# Substitutions in a minibinder against a VOC domain-containing protein

The target was a VOC domain-containing protein: MSRMLFVNLPVADLPASMAFYAALGFENNPQFTDETAACMVWSEAIYVMLLTHEKWRTFTDRPIPPSHSSEVMLALSHESRDIVDAVNEAAARHGGSADINPRQDLGFMYSRSLADPDGHVWEMMWMDMSAMENS

The starting minibinder was: MPNRRYSPEEAREAKESQRAKLEEFLRQVAEAHEEGKLSSALYGLARKMLYEIYDESIRYVEENQ

This is the structural model for those sequences.
Amino acid sequence: MSRMLFVNLPVADLPASMAFYAALGFENNPQFTDETAACMVWSEAIYVMLLTHEKWRTFTDRPIPPSHSSEVMLALSHESRDIVDAVNEAAARHGGSADINPRQDLGFMYSRSLADPDGHVWEMMWMDMSAMENS
Amino acid sequence: MPNRRYSPEEAREAKESQRAKLEEFLRQVAEAHEEGKLSSALYGLARKMLYEIYDESIRYVEENQ
Repeated sequence: MSRMLFVNLPVADLPASMAFYAALGFENNPQFTDETAACMVWSEAIYVMLLTHEKWRTFTDRPIPPSHSSEVMLALSHESRDIVDAVNEAAARHGGSADINPRQDLGFMYSRSLADPDGHVWEMMWMDMSAMENS
Repeated sequence: MPNRRYSPEEAREAKESQRAKLEEFLRQVAEAHEEGKLSSALYGLARKMLYEIYDESIRYVEENQ
């Protein structure tokens, strides 16, 4: 049985954040979604739980940091350079920010970083899976 | 020709070539990380994917030997 990761993220505007993560390619799971929390699925092993601030505070007294403060940066791989570009541009169109850190392009590897509307940082990367094909 | 058979010597040379490519790409990723251009999460992800590509390339050679 594969191991899983669930990340809880506190958000100021749940519907807006759901639209943001959908635009990045996450899929909403309605069975675990209500007016206080949304389950956003990346894969069978990687999940983001978007929580209203009220819901977050039922689980912990730790303060929610301001949107310009970061405790984590989360990295995802994508299937193409074009997808890395598209998700970064979608972030800017859906209330987030594109290119919050400098891009990196090694030819065989490409990355851009974005932030969601609440300032949560995602690092998006593509690697050329054909980079070692040569015969 | 979608597939080619490797002689034993050709297979050995192909594997050595793939290892050399892996080492060069790992060096570039490590350098970018040491310079602060890749976070530790991106570095780990990149290393993982490079080894997966390498392993698949070795398997291909062995399956066509």

All structures and binding effects here were computed rather than measured, so experiments might show something different.

## 1. Leu42 to Asn

Binder Leu42, in helix 2, lay against target Ser111, Glu123 and Met125 (all residues numbered above 65 belong to the target). With Asn there, the variant was predicted to bind worse than the starting design, which remained the reference, meaning the best design so far. Asn hydrogen-bonded to Gln104 and Ser111 and touched Met109, but left Glu123 and Met125. The new bonds probably did not repay the lost nonpolar packing.

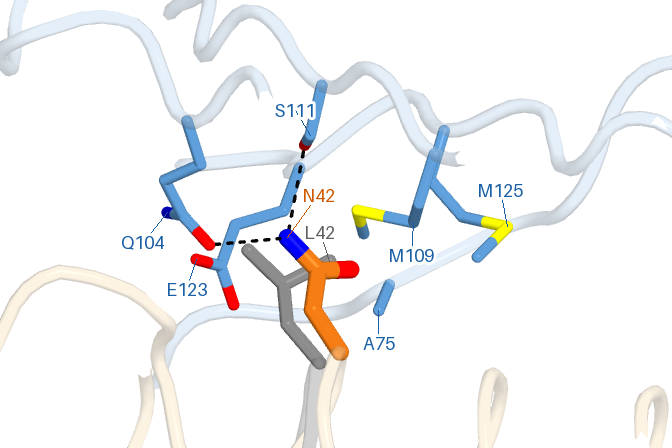
Leu42 to Asn, with the old side chain gray, the new one orange, and target residues including Gln104, Ser111 and Met125 blue. Throughout, dashed lines are the polar contacts of just the one model drawn; a bond that most other predictions lack is treated as absent in the text.

## 2. Arg4 to Leu, Ala41 to Tyr, Leu45 to Trp

Loop residue Arg4 had no lasting target contact, while in helix 2 Ala41 grazed Ala75 and Glu123, and Leu45 met Ser77 and Met125. The variant underperformed in silico. Leu4 stayed free, Tyr41 hydrogen-bonded to Glu123, and Trp45 additionally reached Met109, Trp126 and Met127. These richer contacts do not explain the decline.

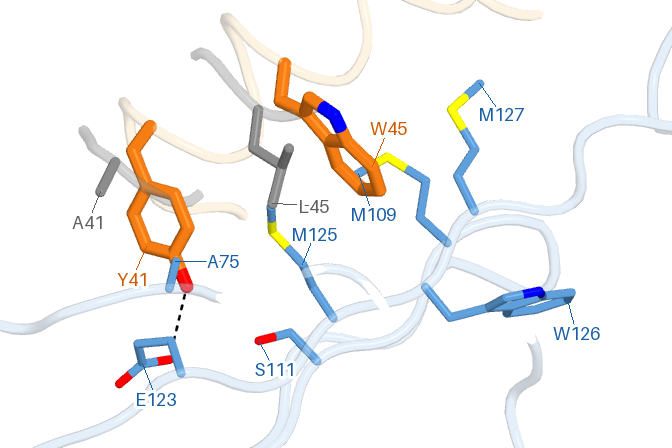
Leu45 to Trp and Ala41 to Tyr near target Ala75, Glu123, Met125 and Trp126.

## 3. Tyr54 to Asp

Tyr54, in helix 2, rested on target Met132. Predicted binding was weaker with Asp, which only skimmed that residue. A short, charged side chain is probably a poor replacement for a ring covering methionine.

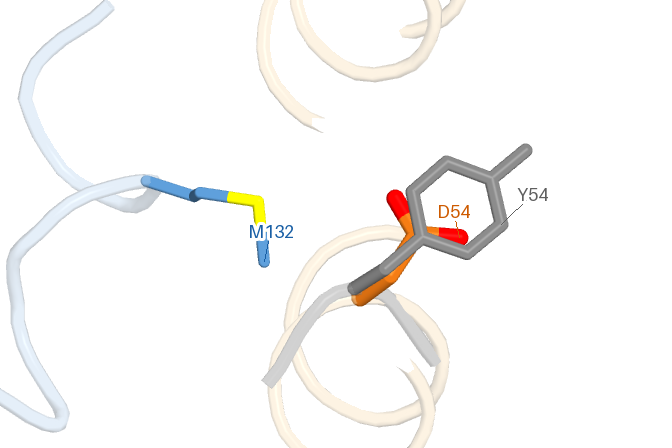
Tyr54 to Asp beside target Met132.

## 4. Ile53 to Met

Ile53, in helix 2, sat among target Met127, Met129 and Met132. Met was predicted to boost binding, and this variant became the reference. It kept those partners and added Ala131, while binder Met49 gained Met129. The flexible, unbranched chain may fit this methionine-rich patch more closely.

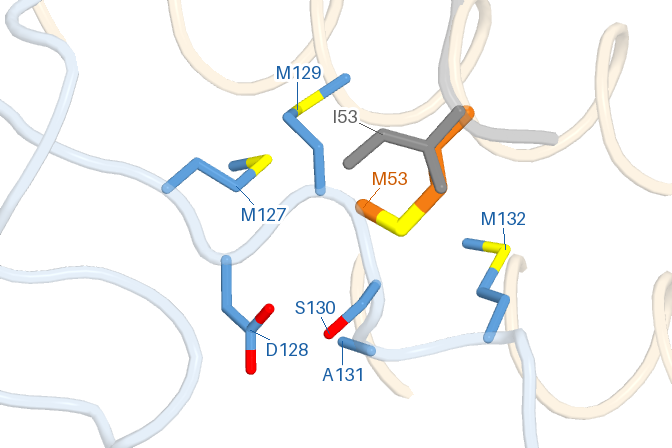
Ile53 to Met among target Met127, Met129, Ala131 and Met132.

## 5. Ala20 to Arg, Phe25 to Glu, Glu35 to Gln

Of these helix 1 residues, only Phe25 consistently touched the target, at Phe108, Ala131 and Met132. The variant was predicted to bind far worse. Glu25 retained only Phe108, and binder Gln18 and Lys21 lost their hydrogen bonds to the Met132 backbone. Charge in a nonpolar patch is a plausible cause, though it was not tested alone.

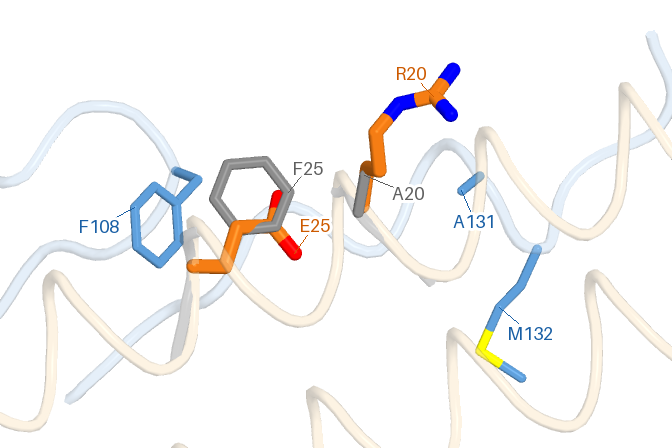
Phe25 to Glu and Ala20 to Arg, with target Phe108, Ala131 and Met132.

## 6. Leu22 to Glu, Leu42 to Phe

Leu22, in helix 1, touched target Met132, and Leu42 touched Glu123 and Met125. Together the substitutions were predicted to diminish binding sharply. Glu22 still met Met132, and Phe42 added Met109 and Ser111. Either a charge beside methionine or crowding by the ring could be responsible.

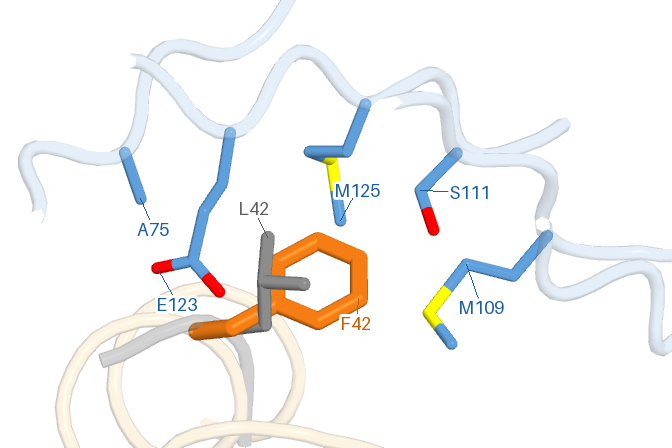
Leu42 to Phe near target Met109, Ser111, Glu123 and Met125.

## 7. Gln18 to Met, Gln28 to Tyr, Ala46 to Ile

In helix 1, Gln18 touched target Met132 and hydrogen-bonded to its backbone, and Gln28 met Phe108. Ala46, in helix 2, faced Met109. Predicted binding was much weaker. Met18 hardly reached Met132, Tyr28 kept Phe108, and Ile46 added Met125. Binder Leu38 lost Met109 and Met53 lost Met127, so bulk at position 46 may have displaced its neighbors.

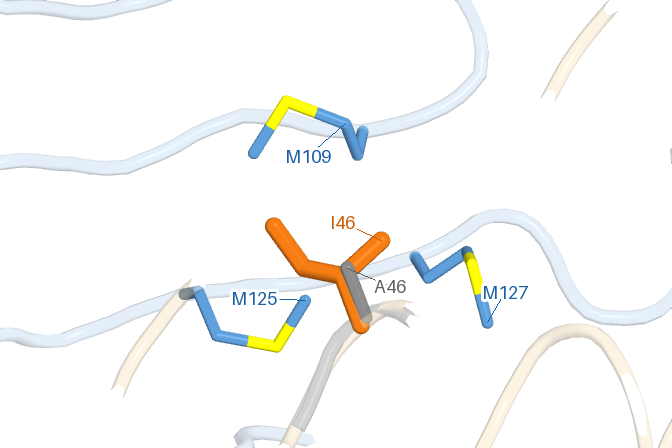
Ala46 to Ile facing target Met109, Met125 and Met127.

## 8. Gln18 to Val, Leu38 to Ile

Gln18 engaged target Met132, while Leu38, in the loop between the helices, touched Gln104 and Met109. This pair outperformed the reference in silico and was carried forward. Both new residues kept those partners, although the hydrogen bonds to the Met132 backbone disappeared. Binder Val29 gained Met109, Leu45 gained Ala75, and Ser39 formed a backbone hydrogen bond with Glu123. A small resettling of the interface may explain the gain, which cannot be assigned to either substitution.

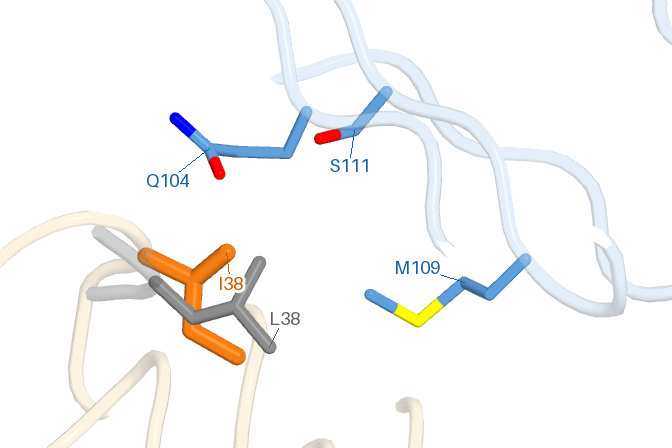
Leu38 to Ile near target Gln104, Met109 and Ser111.

## 9. Phe25 to Arg

Phe25 bridged target Phe108, Ala131 and Met132. The Arg variant was predicted to bind worse. Arg held only Phe108, and new hydrogen bonds from binder Lys21 and Ser57 to the Met132 backbone apparently could not replace the nonpolar bridge.

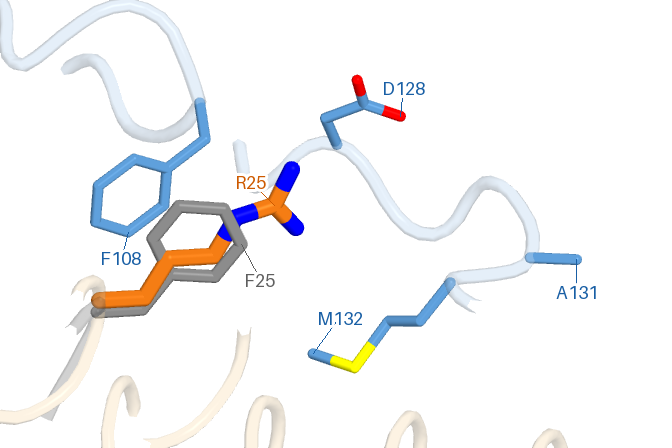
Phe25 to Arg with target Phe108, Asp128, Ala131 and Met132.

## 10. Val29 to Ala

Val29, in helix 1, contacted target Phe108 and Met109. Predicted binding was about the same with Ala, and Val was retained. Ala only brushed Leu106 and Phe108, while binder Ala46 picked up Met109, suggesting that the valine's contacts were dispensable.

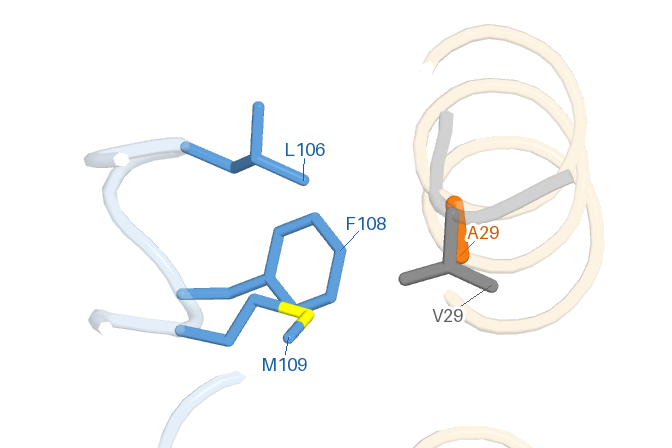
Val29 to Ala near target Leu106, Phe108 and Met109.

## 11. Phe25 to Val

Val replaced the ring that spanned target Phe108, Ala131 and Met132. The variant underperformed severely in silico. Only the Phe108 contact survived at this position, so being nonpolar is probably insufficient without reach.

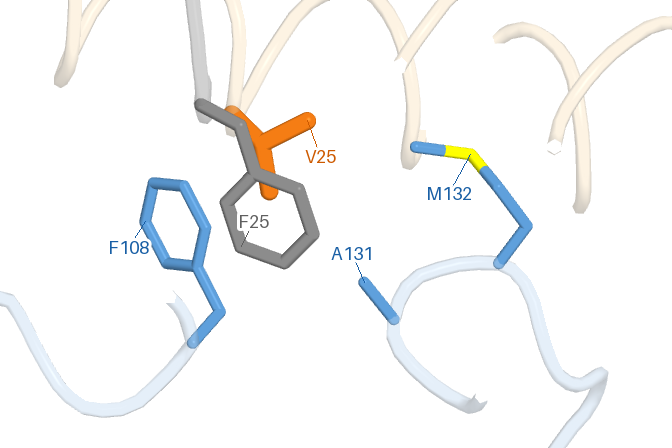
Phe25 to Val with target Phe108, Ala131 and Met132.

## 12. Ser17 to Asp, Phe25 to Met, Ser57 to Asn

Ser17 in helix 1 grazed target Asn134, Ser57 in helix 2 grazed Met132, and Phe25 formed its usual bridge. Predicted binding was essentially unchanged, and the reference stood. Asp17 stayed marginal and Asn57 settled against Met132. Met25 kept Phe108, Ala131 and Met132, suggesting that a long nonpolar chain can stand in for the ring.

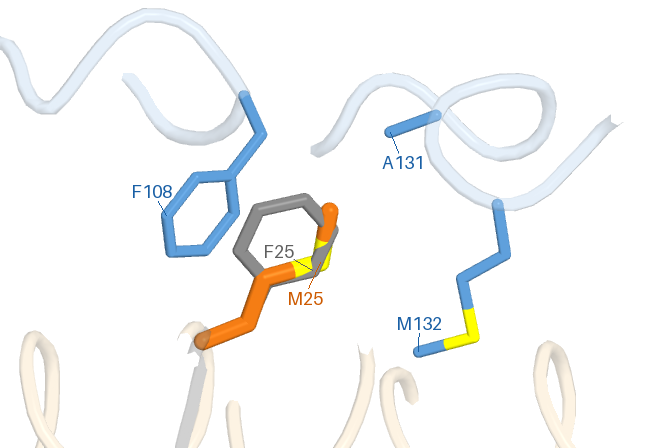
Phe25 to Met with target Phe108, Ala131 and Met132.

## 13. Lys21 to Val, Ala46 to Leu

Lys21, in helix 1, lay on target Met132 and hydrogen-bonded to the Glu133 backbone. Ala46 lightly touched Met109, Met125 and Met127. The pair was predicted to diminish binding greatly. Val21 kept Met132 but lost the bond, and Leu46 pressed against its methionine neighbors as binder Val29 and Ile38 lost Met109. The missing bond, crowding, or both may have mattered.

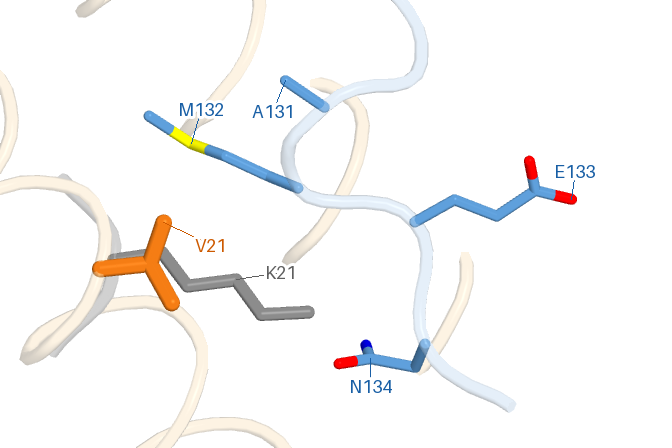
Lys21 to Val near target Met132 and Glu133.

## 14. Glu23 to Lys, Phe25 to Met

Glu23, in helix 1, had no stable target partner, whereas Phe25 met Phe108, Ala131 and Met132. The variant roughly matched the reference in silico and was not adopted. Lys23 stayed off the interface and Met25 again preserved the bridge, which probably explains the tolerance.

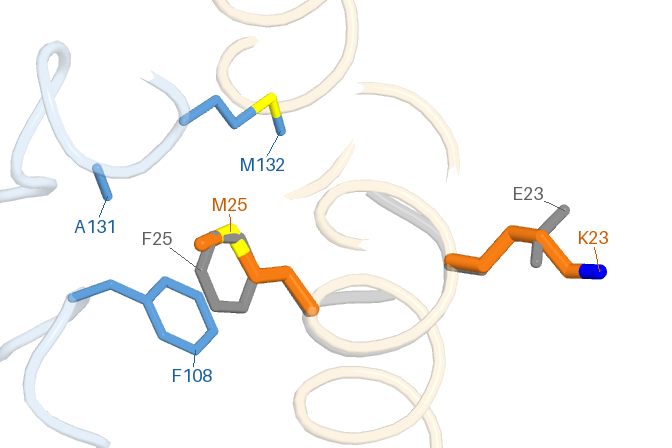
Phe25 to Met and Glu23 to Lys, with target Phe108, Ala131 and Met132.

## 15. Lys21 to Tyr, Phe25 to Gln

Both old residues touched target Met132, with Lys21 also bonding to Glu133 and Phe25 covering Phe108 and Ala131. Predicted binding was far weaker. Tyr21 gained Ala131 but lost the bond, and Gln25 kept only Phe108. Gln resembles Met in length, which hints that polarity hurt, though Tyr21 may have contributed.

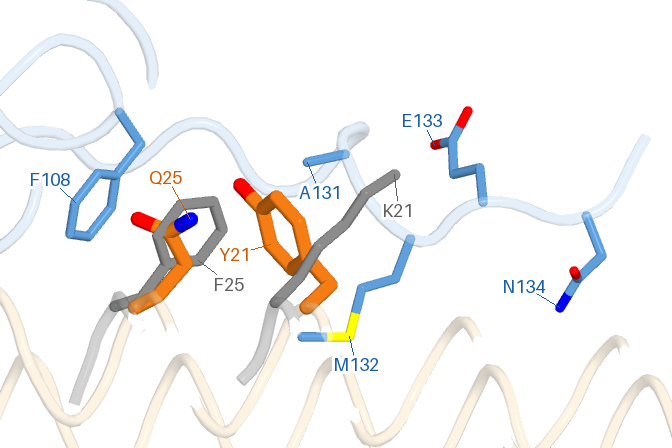
Lys21 to Tyr and Phe25 to Gln near target Phe108, Ala131, Met132 and Glu133.

## 16. Met1 to Arg, Ile38 to Leu, Ser57 to Asn

Met1, at the binder's N terminus, made no persistent contact, Ile38 met target Gln104 and Met109, and Ser57 skimmed Met132. This variant was predicted to bind better and became the reference. Arg1 reached Glu133, the restored Leu38 kept the same partners, and Asn57 and binder Leu50 closed on Met132. Charge attraction and fuller cover of Met132 may both have helped, but no substitution was isolated.

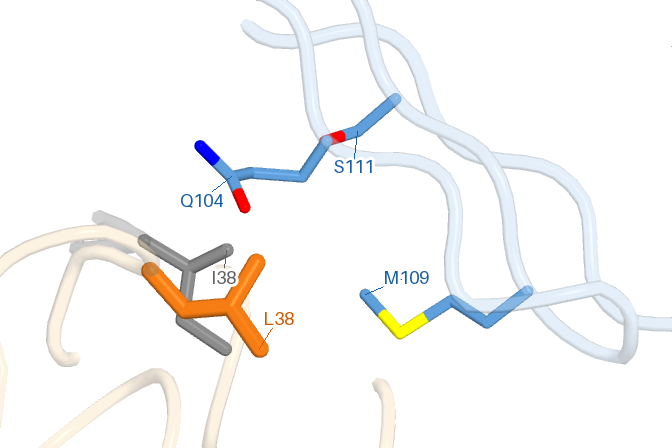
Ile38 to Leu near target Gln104, Met109 and Ser111.

## 17. Leu42 to His, Leu50 to Phe

In helix 2, Leu42 touched target Glu123 and Met125, and Leu50 touched Phe108, Met127 and Met132. The variant was predicted to bind much worse. It could not be placed reliably on the target, so there are no contacts to explain the loss.

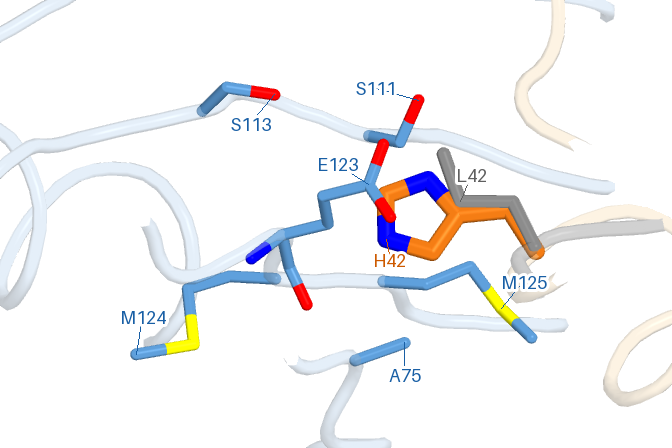
Leu42 to His, overlaid on the reference's pose, near target Ser111, Glu123 and Met125.

## 18. Phe25 to Pro

Phe25 still linked target Phe108 with Ala131 and Met132. Pro made predicted binding far weaker. It reached only Phe108, which binder Leu50 no longer touched. Besides being short, proline lacks a backbone NH and may have disturbed helix 1.

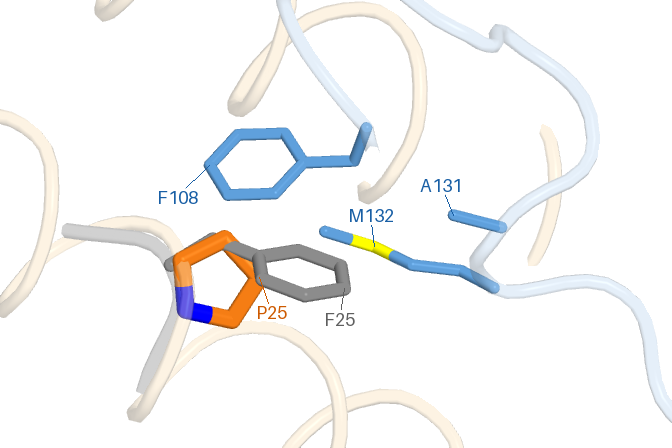
Phe25 to Pro with target Phe108, Ala131 and Met132.

## 19. Asn57 to Leu

Asn57 rested against target Met132. With Leu, the variant underperformed in silico. Leu kept Met132 and added Glu133, while binder Arg1 lost Glu133. That acidic residue may have traded a favorable charged partner for a nonpolar one.

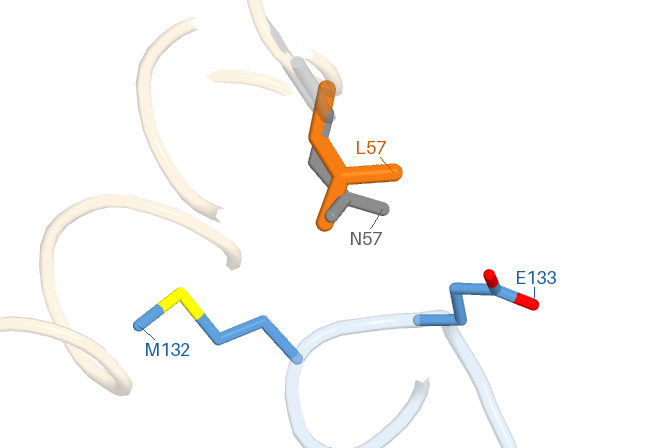
Asn57 to Leu beside target Met132 and Glu133.

## The final design and what the target wants

The best design overall was variant 16: RPNRRYSPEEAREAKESVRAKLEEFLRQVAEAHEEGKLSSALYGLARKMLYEMYDENIRYVEENQ

It carried Met1 to Arg, Gln18 to Val, Ile53 to Met and Ser57 to Asn. It was predicted to bind far better than the start, with a confidently modelled interface.

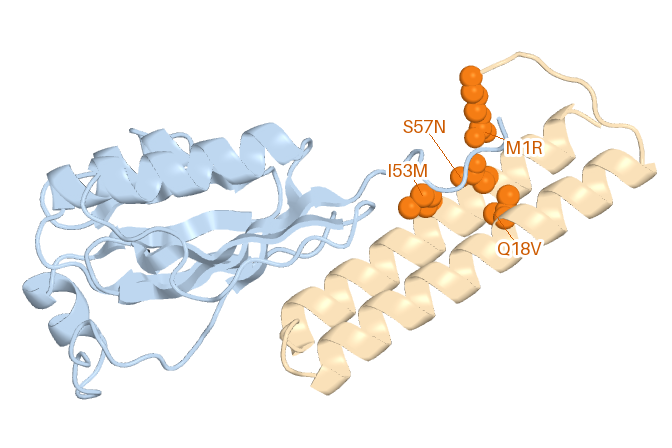
The final complex, with the target pale blue, the binder pale orange, and side chains that differ from the start as orange spheres.

The predictions favor a largely nonpolar face against target Phe108 and the nearby methionines, especially Met132, which binder positions 18, 21, 22, 25, 50, 53, 54 and 57 surrounded. Single substitutions support Phe at 25, Leu over Asn at 42, Met over Ile at 53, Tyr over Asp at 54, and Asn over Leu at 57. Combined substitutions suggest, less firmly, that Met is acceptable at 25, that Leu suits 22, 45 and 50, and that 46 should stay small. At the rim, the favored design paired binder Arg1 and Lys21 with target Glu133, and Ser39 with Glu123.

The predictions disfavor short or polar side chains at 25, acidic ones against Met132, and extra bulk in helix 2 against the target's strands around Met109 and Met125, even when it adds contacts.